Engineer: A cysteine sits among leucines and isoleucines on a helix of our target, a bacterial PemK/MazF family toxin from a type II toxin-antitoxin system.

The target sequence is: MKPWEIWTGDLFGPHPCVIVSNAGRAERKNRVVVLKCTTIYSGDASPNEFEAVLDESDGLDRKTRCTCDLLFTVDKTGLKNRRGEVAHARRRDIAQKIIRGLCIAGL

The starting minibinder, 82 residues long, is: SKNEKEGKKIAKAFIKALEKGDKKGIRKILEELVELVDKNLEEMKAVIKNILKEFKKVSKKVKKRYGYVIKRIKVVYEIFFD

The two are predicted to dock like this:
Amino acid sequence: MKPWEIWTGDLFGPHPCVIVSNAGRAERKNRVVVLKCTTIYSGDASPNEFEAVLDESDGLDRKTRCTCDLLFTVDKTGLKNRRGEVAHARRRDIAQKIIRGLCIAGL
Amino acid sequence: SKNEKEGKKIAKAFIKALEKGDKKGIRKILEELVELVDKNLEEMKAVIKNILKEFKKVSKKVKKRYGYVIKRIKVVYEIFFD
Repeated sequence: MKPWEIWTGDLFGPHPCVIVSNAGRAERKNRVVVLKCTTIYSGDASPNEFEAVLDESDGLDRKTRCTCDLLFTVDKTGLKNRRGEVAHARRRDIAQKIIRGLCIAGL
Repeated sequence: SKNEKEGKKIAKAFIKALEKGDKKGIRKILEELVELVDKNLEEMKAVIKNILKEFKKVSKKVKKRYGYVIKRIKVVYEIFFD
């Protein structure tokens, strides 16, 4: 498993999970840090400033909300069915949203 | 190195902002950190390392008030660099 890969994990039901642990940590450890994703349906709220939108360019079959300000640590054995990987063009934005959500929000 | 020297400078400015309770200064430096994700990851790493180092030296009052910010900066370090 590598950073930016998207796997199916069990976070209160099956969800796409974006791996955000760096490569060294992801290789060394049995657990990885992930972002939880949920499908965007018609009528859903627009993504907020700490959410990214993923789609077919990331290997997902529909428009998907990626929540960047809530991190989950999961066992690698709980991640199944590689879906794809976050497109290179989105990675910088997602990393910035993680930092804004963790370090700046709530100041 | 240039990245380490700049990292120390930014980290010391951040610590001074924490000591003063300068919320605008704290936010401004955190926004600079966000921009370093795109511009210079080695400088970002140096800034965070020096923030963690210099924060050990601050008063108990500052540690109590801003320890939660430092814990979150440490999580960022672990995700990206450790």

How do they meet?

Analyst: That cysteine, C103, lies in the target stretch from R92 to L107, which faces mainly binder helices 2 and 4. The binder's C-terminal end reaches target N22 and R28. Every structure and binding change here is a computational prediction, not an observation.

Engineer: What does V76→Y do in binder helix 4?

Analyst: V76 rests against target I99. With tyrosine, predicted binding is weaker than at the start. The ring reaches target I98, I99 and L102, but binder R72 shifts its hydrogen bond from the backbone of target L102 to A105, and binder I26 and M44 lose contacts. The extra bulk probably disturbs the surrounding fit.

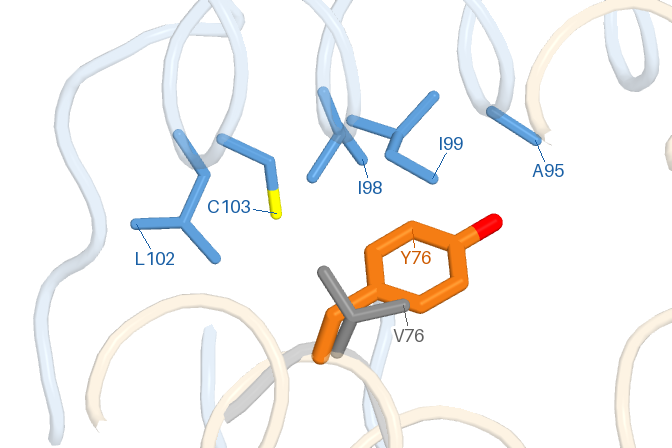
V76→Y is shown near target A95, I98, I99, L102 and C103, with the old side chain gray, the new one orange and target residues blue. These views use one predicted model apiece and draw its polar contacts as dashes; the text counts only contacts that most of the models share.

Engineer: How about reversing a charge in helix 2, with E31→K?

Analyst: E31 forms a salt bridge with target R100 and lies against I104. Computed binding goes down. Lysine loses the bridge and only grazes I104, suggesting that a negative charge suits this spot beside the arginine.

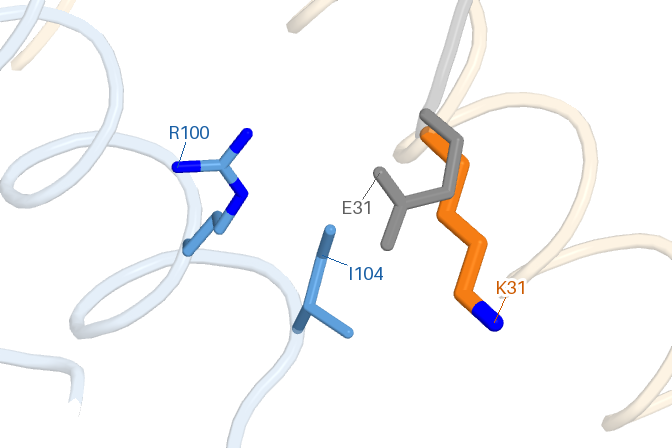
E31→K is shown with target R100 and I104.

Engineer: And E31→Q together with E78→D?

Analyst: E31 pairs with target R100, while E78 in helix 4 has a backbone hydrogen bond with target N22. Predicted affinity decreases relative to the start. D78 keeps that bond and adds a salt bridge to target R25, but neutral Q31 cannot bridge to R100. That loss is the likely cost, as with lysine, though this pair doesn't isolate it.

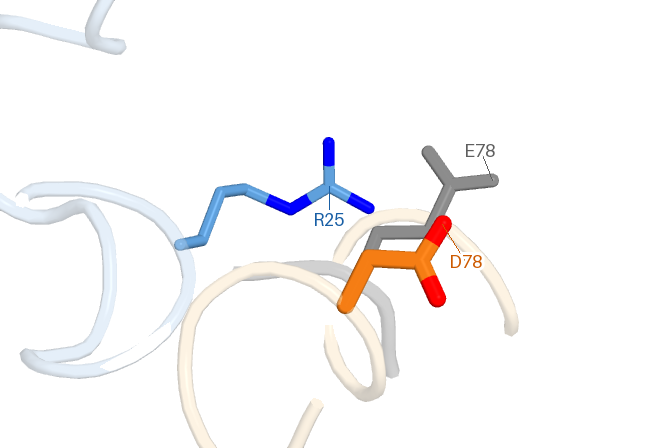
E78→D appears beside target R25.

Engineer: What happens with I73→P?

Analyst: I73, in helix 4, just brushes target C103. This design is predicted to bind far more weakly. It has no reliable placement on the target, so new contacts can't be described. Proline lacks the backbone hydrogen that a helix needs and may distort helix 4.

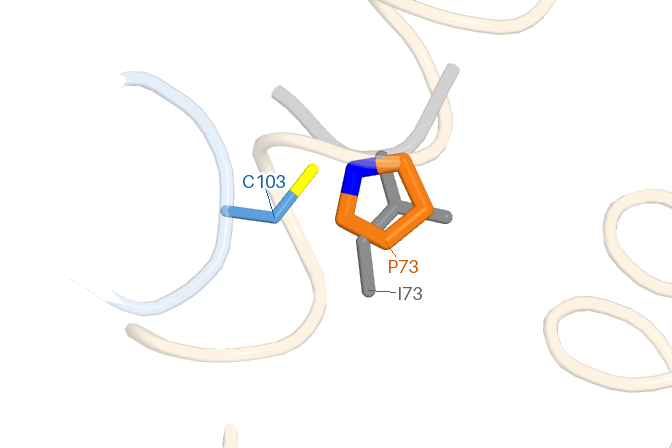
I73→P is drawn with target C103.

Engineer: What about L30→W in helix 2?

Analyst: L30 nestles against target C103 and I104. Computed binding drops sharply, and the bound arrangement is again uncertain. Tryptophan is plausibly too large for the space. The start remains the best design so far.

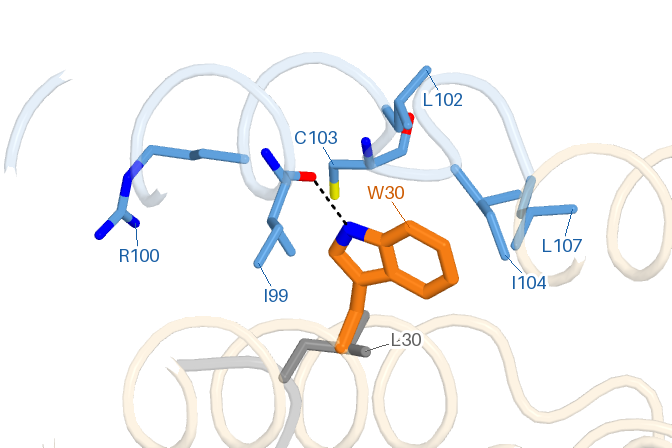
L30→W is shown among target I99, R100, L102, C103, I104 and L107.

Engineer: Suppose M44→L comes with Y68→R.

Analyst: M44 in helix 3 contacts target I99, and Y68 in helix 4 skims target G106 and L107. Predicted affinity increases, making this the best design so far, and both mutations carry forward. L44 only grazes I99, R68 has no lasting partner, and binder R27 loses target I104. These contacts don't explain the gain, and neither mutation can be credited alone.

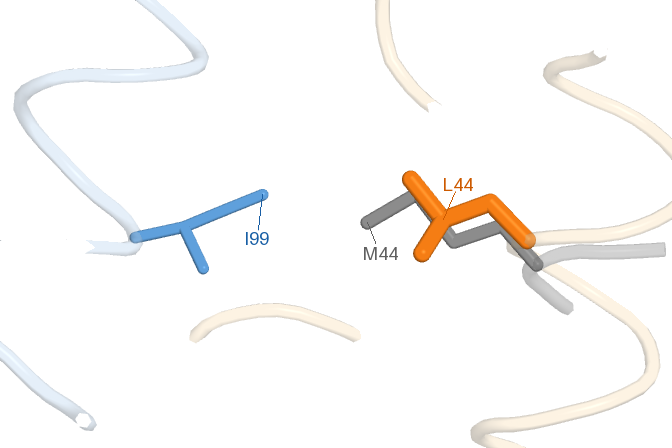
M44→L appears next to target I99.

Engineer: On that background, what does V69→L do?

Analyst: V69, in helix 4, scarcely reaches target L107. The leucine design is predicted to bind more tightly and becomes the best design so far. L69 settles against both target C103 and L107, so its extra carbon probably gives it the reach to cover this hydrophobic patch.

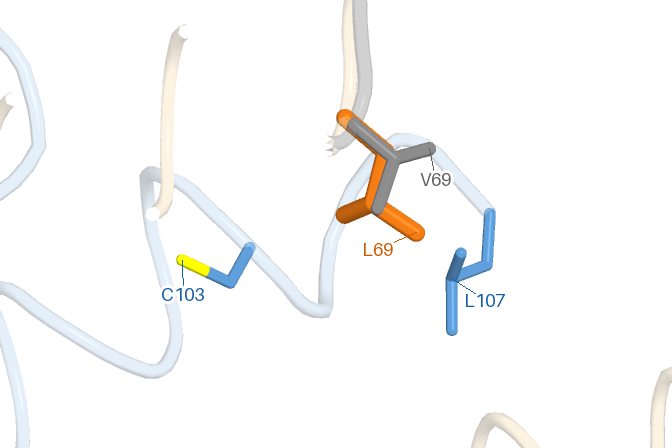
V69→L is shown with target C103 and L107.

Engineer: Keeping L69, what about N50→F plus I70→V?

Analyst: Neither N50 in helix 3 nor I70 in helix 4 engages the target consistently. Predicted binding is about the same, and the pair isn't kept. The replacements also stay off the target, which may be why they matter little.

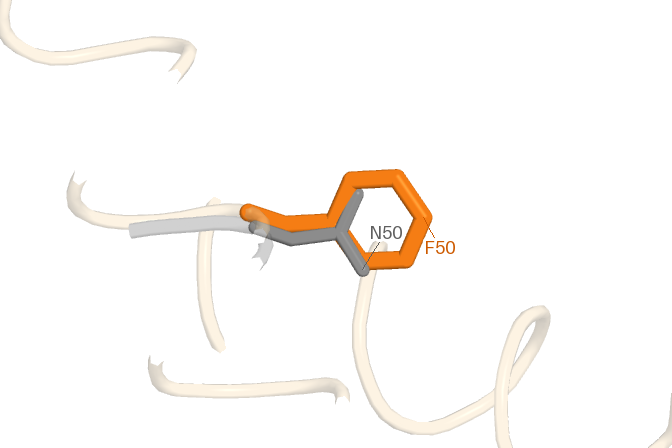
N50→F is shown with no target residue near enough to draw.

Engineer: How do I10→M and V37→F fare together?

Analyst: I10 in helix 1 has no regular target partner, while V37 in helix 2 leans on target R92 and Q96. Computed binding goes down. M10 stays off the interface, and F37 keeps R92 but trades Q96 for target A95 and I99. The ring may fit less well than compact valine, although an effect of M10 on the fold can't be excluded.

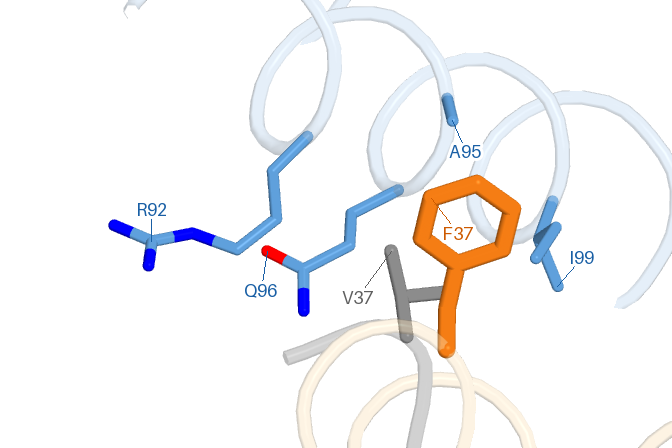
V37→F is drawn with target R92, A95, Q96 and I99.

Engineer: And L41→W in helix 3?

Analyst: L41 makes no persistent contact with the target. Predicted binding is stronger, so W41 joins the best design so far. Tryptophan makes no persistent contact either, and binder I79 loses its contact with target V20. The interface doesn't account for the gain; altered packing within the binder is one possibility.

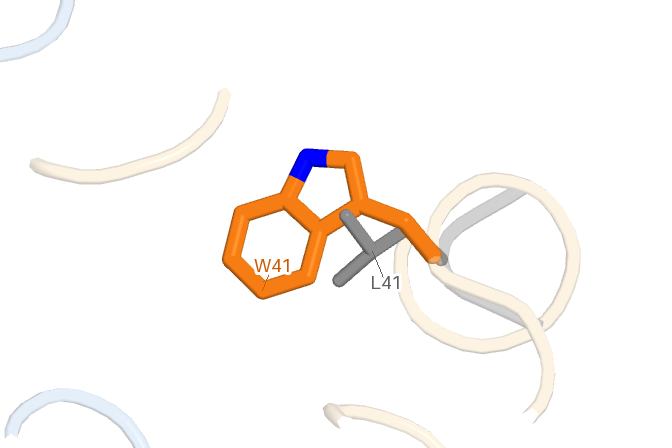
L41→W appears without any target residue close enough to include.

Engineer: What follows from I73→K with E78→W?

Analyst: I73 now sits against target C103, and E78 has its backbone bond with target N22. Predicted affinity decreases greatly. W78 keeps that bond, but K73 only brushes target L102 and C103. Binder L69 also loses C103, and binder V34 loses target I99. A charge in this hydrophobic patch is a likely cause, though W78 may contribute.

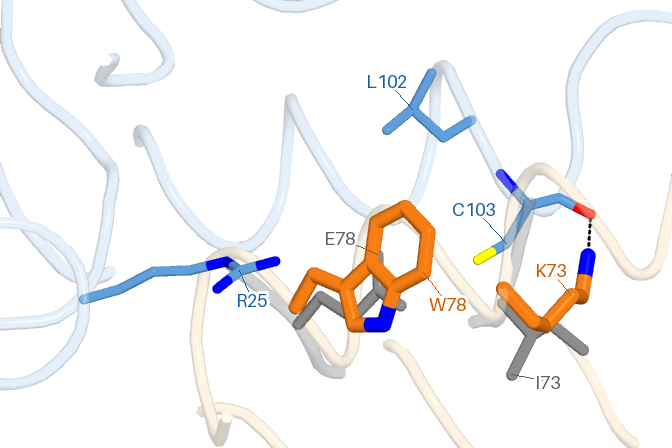
E78→W and I73→K are shown with target R25, L102 and C103.

Engineer: What about G67→K in helix 4?

Analyst: G67 has no stable partner on the target. Computed binding hardly changes, so glycine stays. Lysine finds no partner either, and although binder I73 loses its contact with target C103, the position seems tolerant.

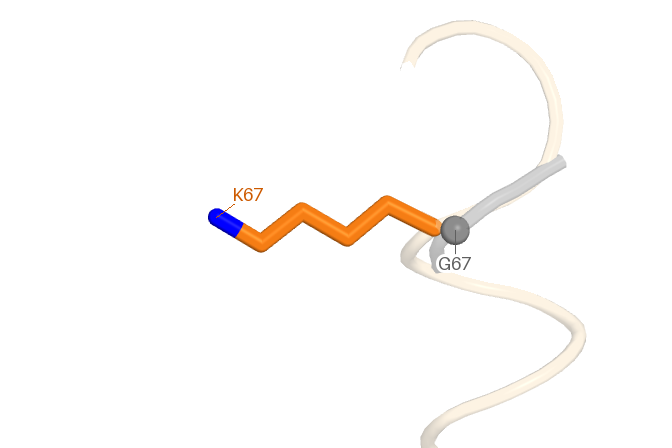
G67→K is shown with no target residue within drawing range.

Engineer: How does E78→D do by itself?

Analyst: E78 contributes the backbone bond with target N22. Predicted affinity is essentially unchanged, and E78 is retained. D78 makes backbone hydrogen bonds with both target N22 and R25. Though the background differs, this supports the inference that E31→Q was the costly half of the earlier pair.

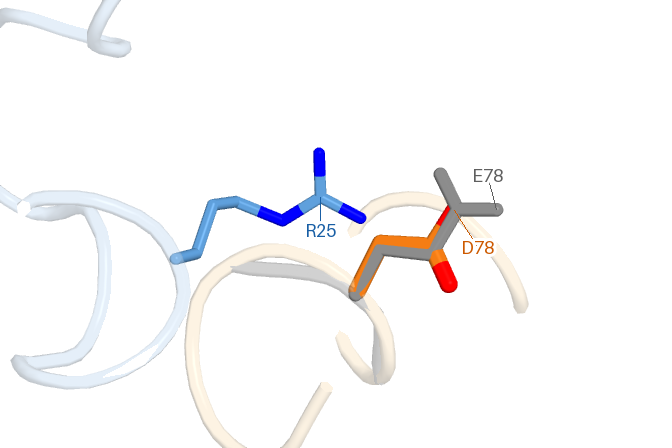
E78→D is drawn next to target R25.

Engineer: And K2→N combined with V75→T?

Analyst: K2 in helix 1 is off the interface, and V75 in helix 4 lightly touches target L71 and L102. Predicted binding stays level, and neither mutation is kept. T75 makes the same light contacts, and N2 finds no partner. At target R92, binder V37 gains a backbone hydrogen bond while binder D38 loses its salt bridge, changes that may offset each other.

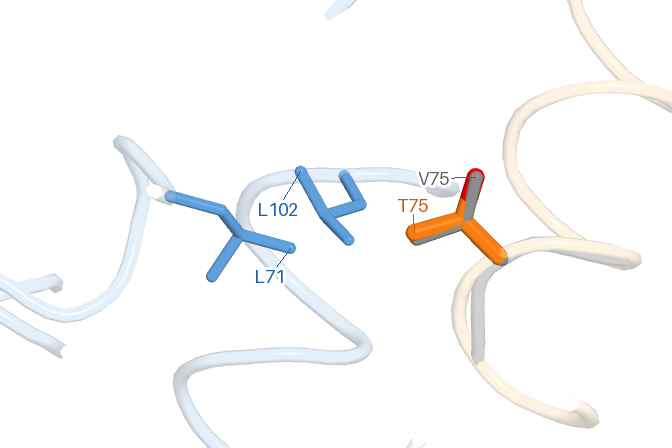
V75→T appears with target L71 and L102.

Engineer: What comes of pairing L30→V with F80→Y?

Analyst: L30 now touches target C103, I104 and L107, and F80 in helix 4 covers target A95, I98 and I99. This design is predicted to bind much more weakly. V30 keeps C103 but exchanges I104 and L107 for target R100 and L102, while Y80 loses I99. Binder V75 and E78 gain contacts as binder V34, V37 and L69 lose some, suggesting that the binder shifts. The shorter valine or tyrosine's hydroxyl in a nonpolar spot could be the cause, but the pair doesn't separate them.

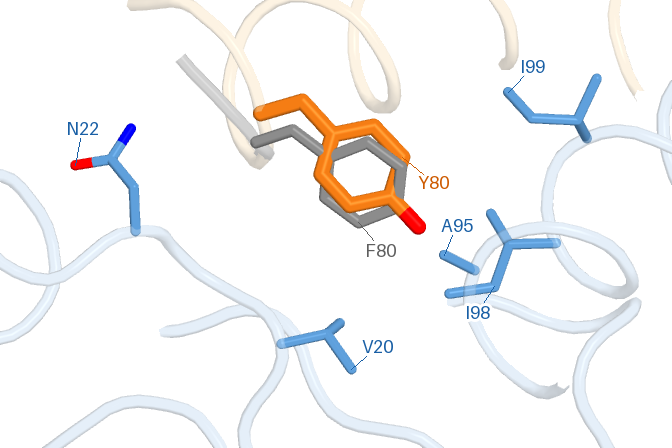
F80→Y is shown with target V20, N22, A95, I98 and I99.

Engineer: What does V34→L do in helix 2?

Analyst: V34 lies against target Q96, I99 and R100, with a backbone hydrogen bond to Q96. The design is predicted to bind about as tightly as the best design so far, so valine stays. Leucine swaps R100 for target I104 and keeps the rest, while binder D38 trades its bridge to target R92 for a hydrogen bond to Q96. There seems to be room for either aliphatic side chain.

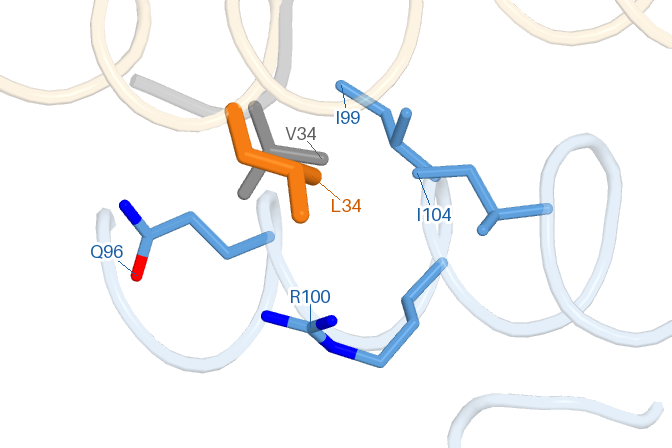
V34→L is shown among target Q96, I99, R100 and I104.

Engineer: How about I73→L?

Analyst: I73 contacts target C103. Computed binding holds steady, and isoleucine is retained. Leucine makes the same contact. Taken with proline and lysine, this suggests that the position needs a helix-compatible hydrophobic residue, with its branching less important.

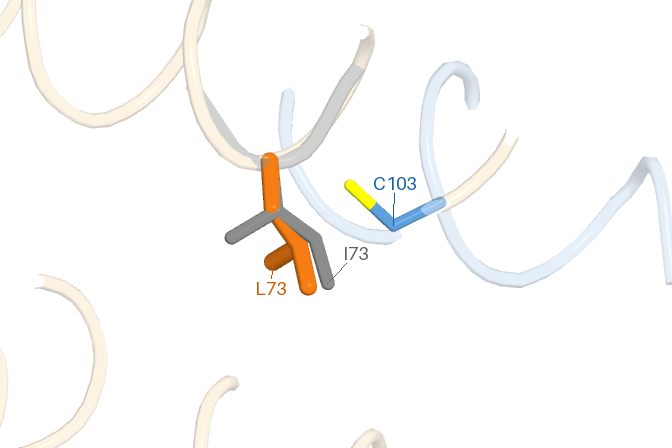
I73→L is drawn beside target C103.

Engineer: What happens when L30→I accompanies D38→W?

Analyst: L30 sits against target C103, I104 and L107. D38, also in helix 2, lies against target R92 and forms a salt bridge with it. Predicted binding is weaker. I30 keeps leucine's partners, but binder I73 loses C103. W38 contacts target R92 and Q96 and hydrogen-bonds with both, without the bridge. Either the bulky, uncharged ring or the changed shape at binder position 30 could be responsible.

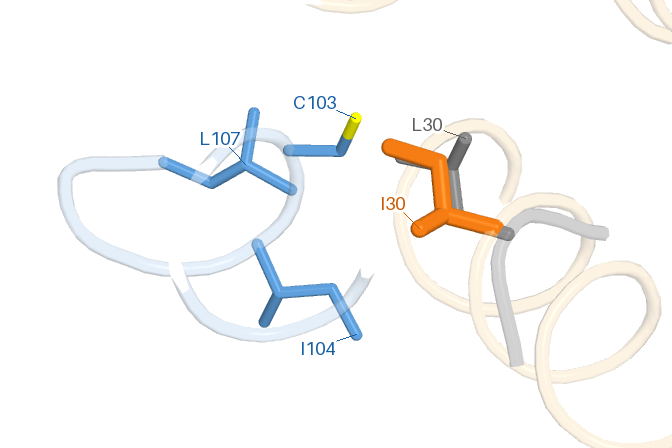
L30→I is drawn with target C103, I104 and L107.

Engineer: And V37→Q?

Analyst: V37 rests on target R92 and Q96. Computed binding falls far below that of the best design so far. Glutamine keeps both partners and adds target A95 and I99, but binder I26 loses target L107, and binder R72 loses its bond to the backbone of target L102. As with phenylalanine, a longer side chain may shift the binder, here also putting a polar amide against nonpolar residues.

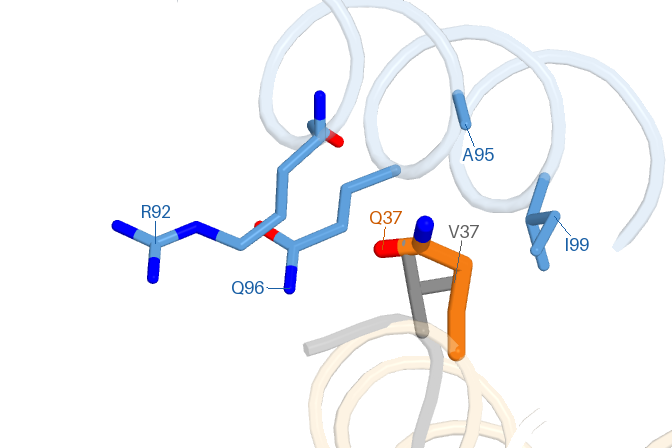
V37→Q is shown with target R92, A95, Q96 and I99.

Engineer: Which design is best overall?

Analyst: The one carrying L41→W, M44→L, Y68→R and V69→L. It is predicted to bind far more tightly than the start, and its interface is modelled with confidence.

Its sequence is: SKNEKEGKKIAKAFIKALEKGDKKGIRKILEELVELVDKNWEELKAVIKNILKEFKKVSKKVKKRYGRLIKRIKVVYEIFFD

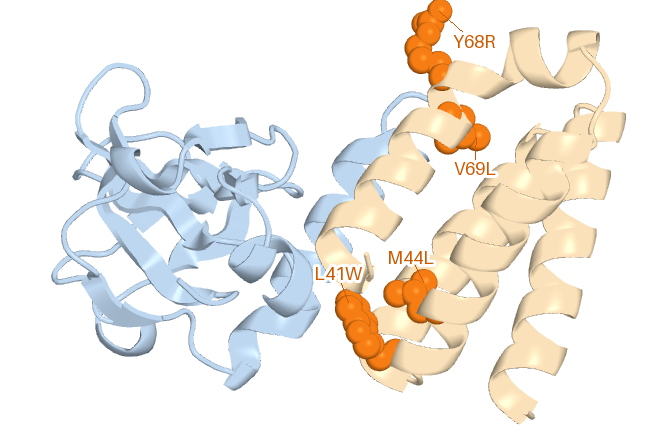
The whole final complex is shown with the target pale blue, the binder pale orange and the side chains that differ from the start as orange spheres.

Engineer: So what does this target want from a binder?

Analyst: The predictions favor medium-sized aliphatic side chains over target C103, I104 and L107: leucine at binder positions 30 and 69, and isoleucine or leucine at 73. Along target R92 to R100, they favor compact valines at binder positions 37 and 76, and accept valine or leucine at 34. Binder F80 covers target A95, I98 and I99.

Around that core, they favor binder E31 paired with target R100, while the bridge from binder D38 to target R92 appears more dispensable. Binder positions 78, 79 and 82 make backbone hydrogen bonds with target N22 or R28, and either acidic residue serves at 78. Binder W41 and the L44 and R68 pair are favored for reasons the contacts don't reveal.

On the binder, the predictions argue against large rings at 30 and 76 and probably 37, glutamine at 37, valine at 30 combined with tyrosine at 80, loss of the acid at 31, and proline or probably lysine at 73. Reaching more target residues is no guarantee of stronger predicted binding, since contacts elsewhere can be lost in exchange.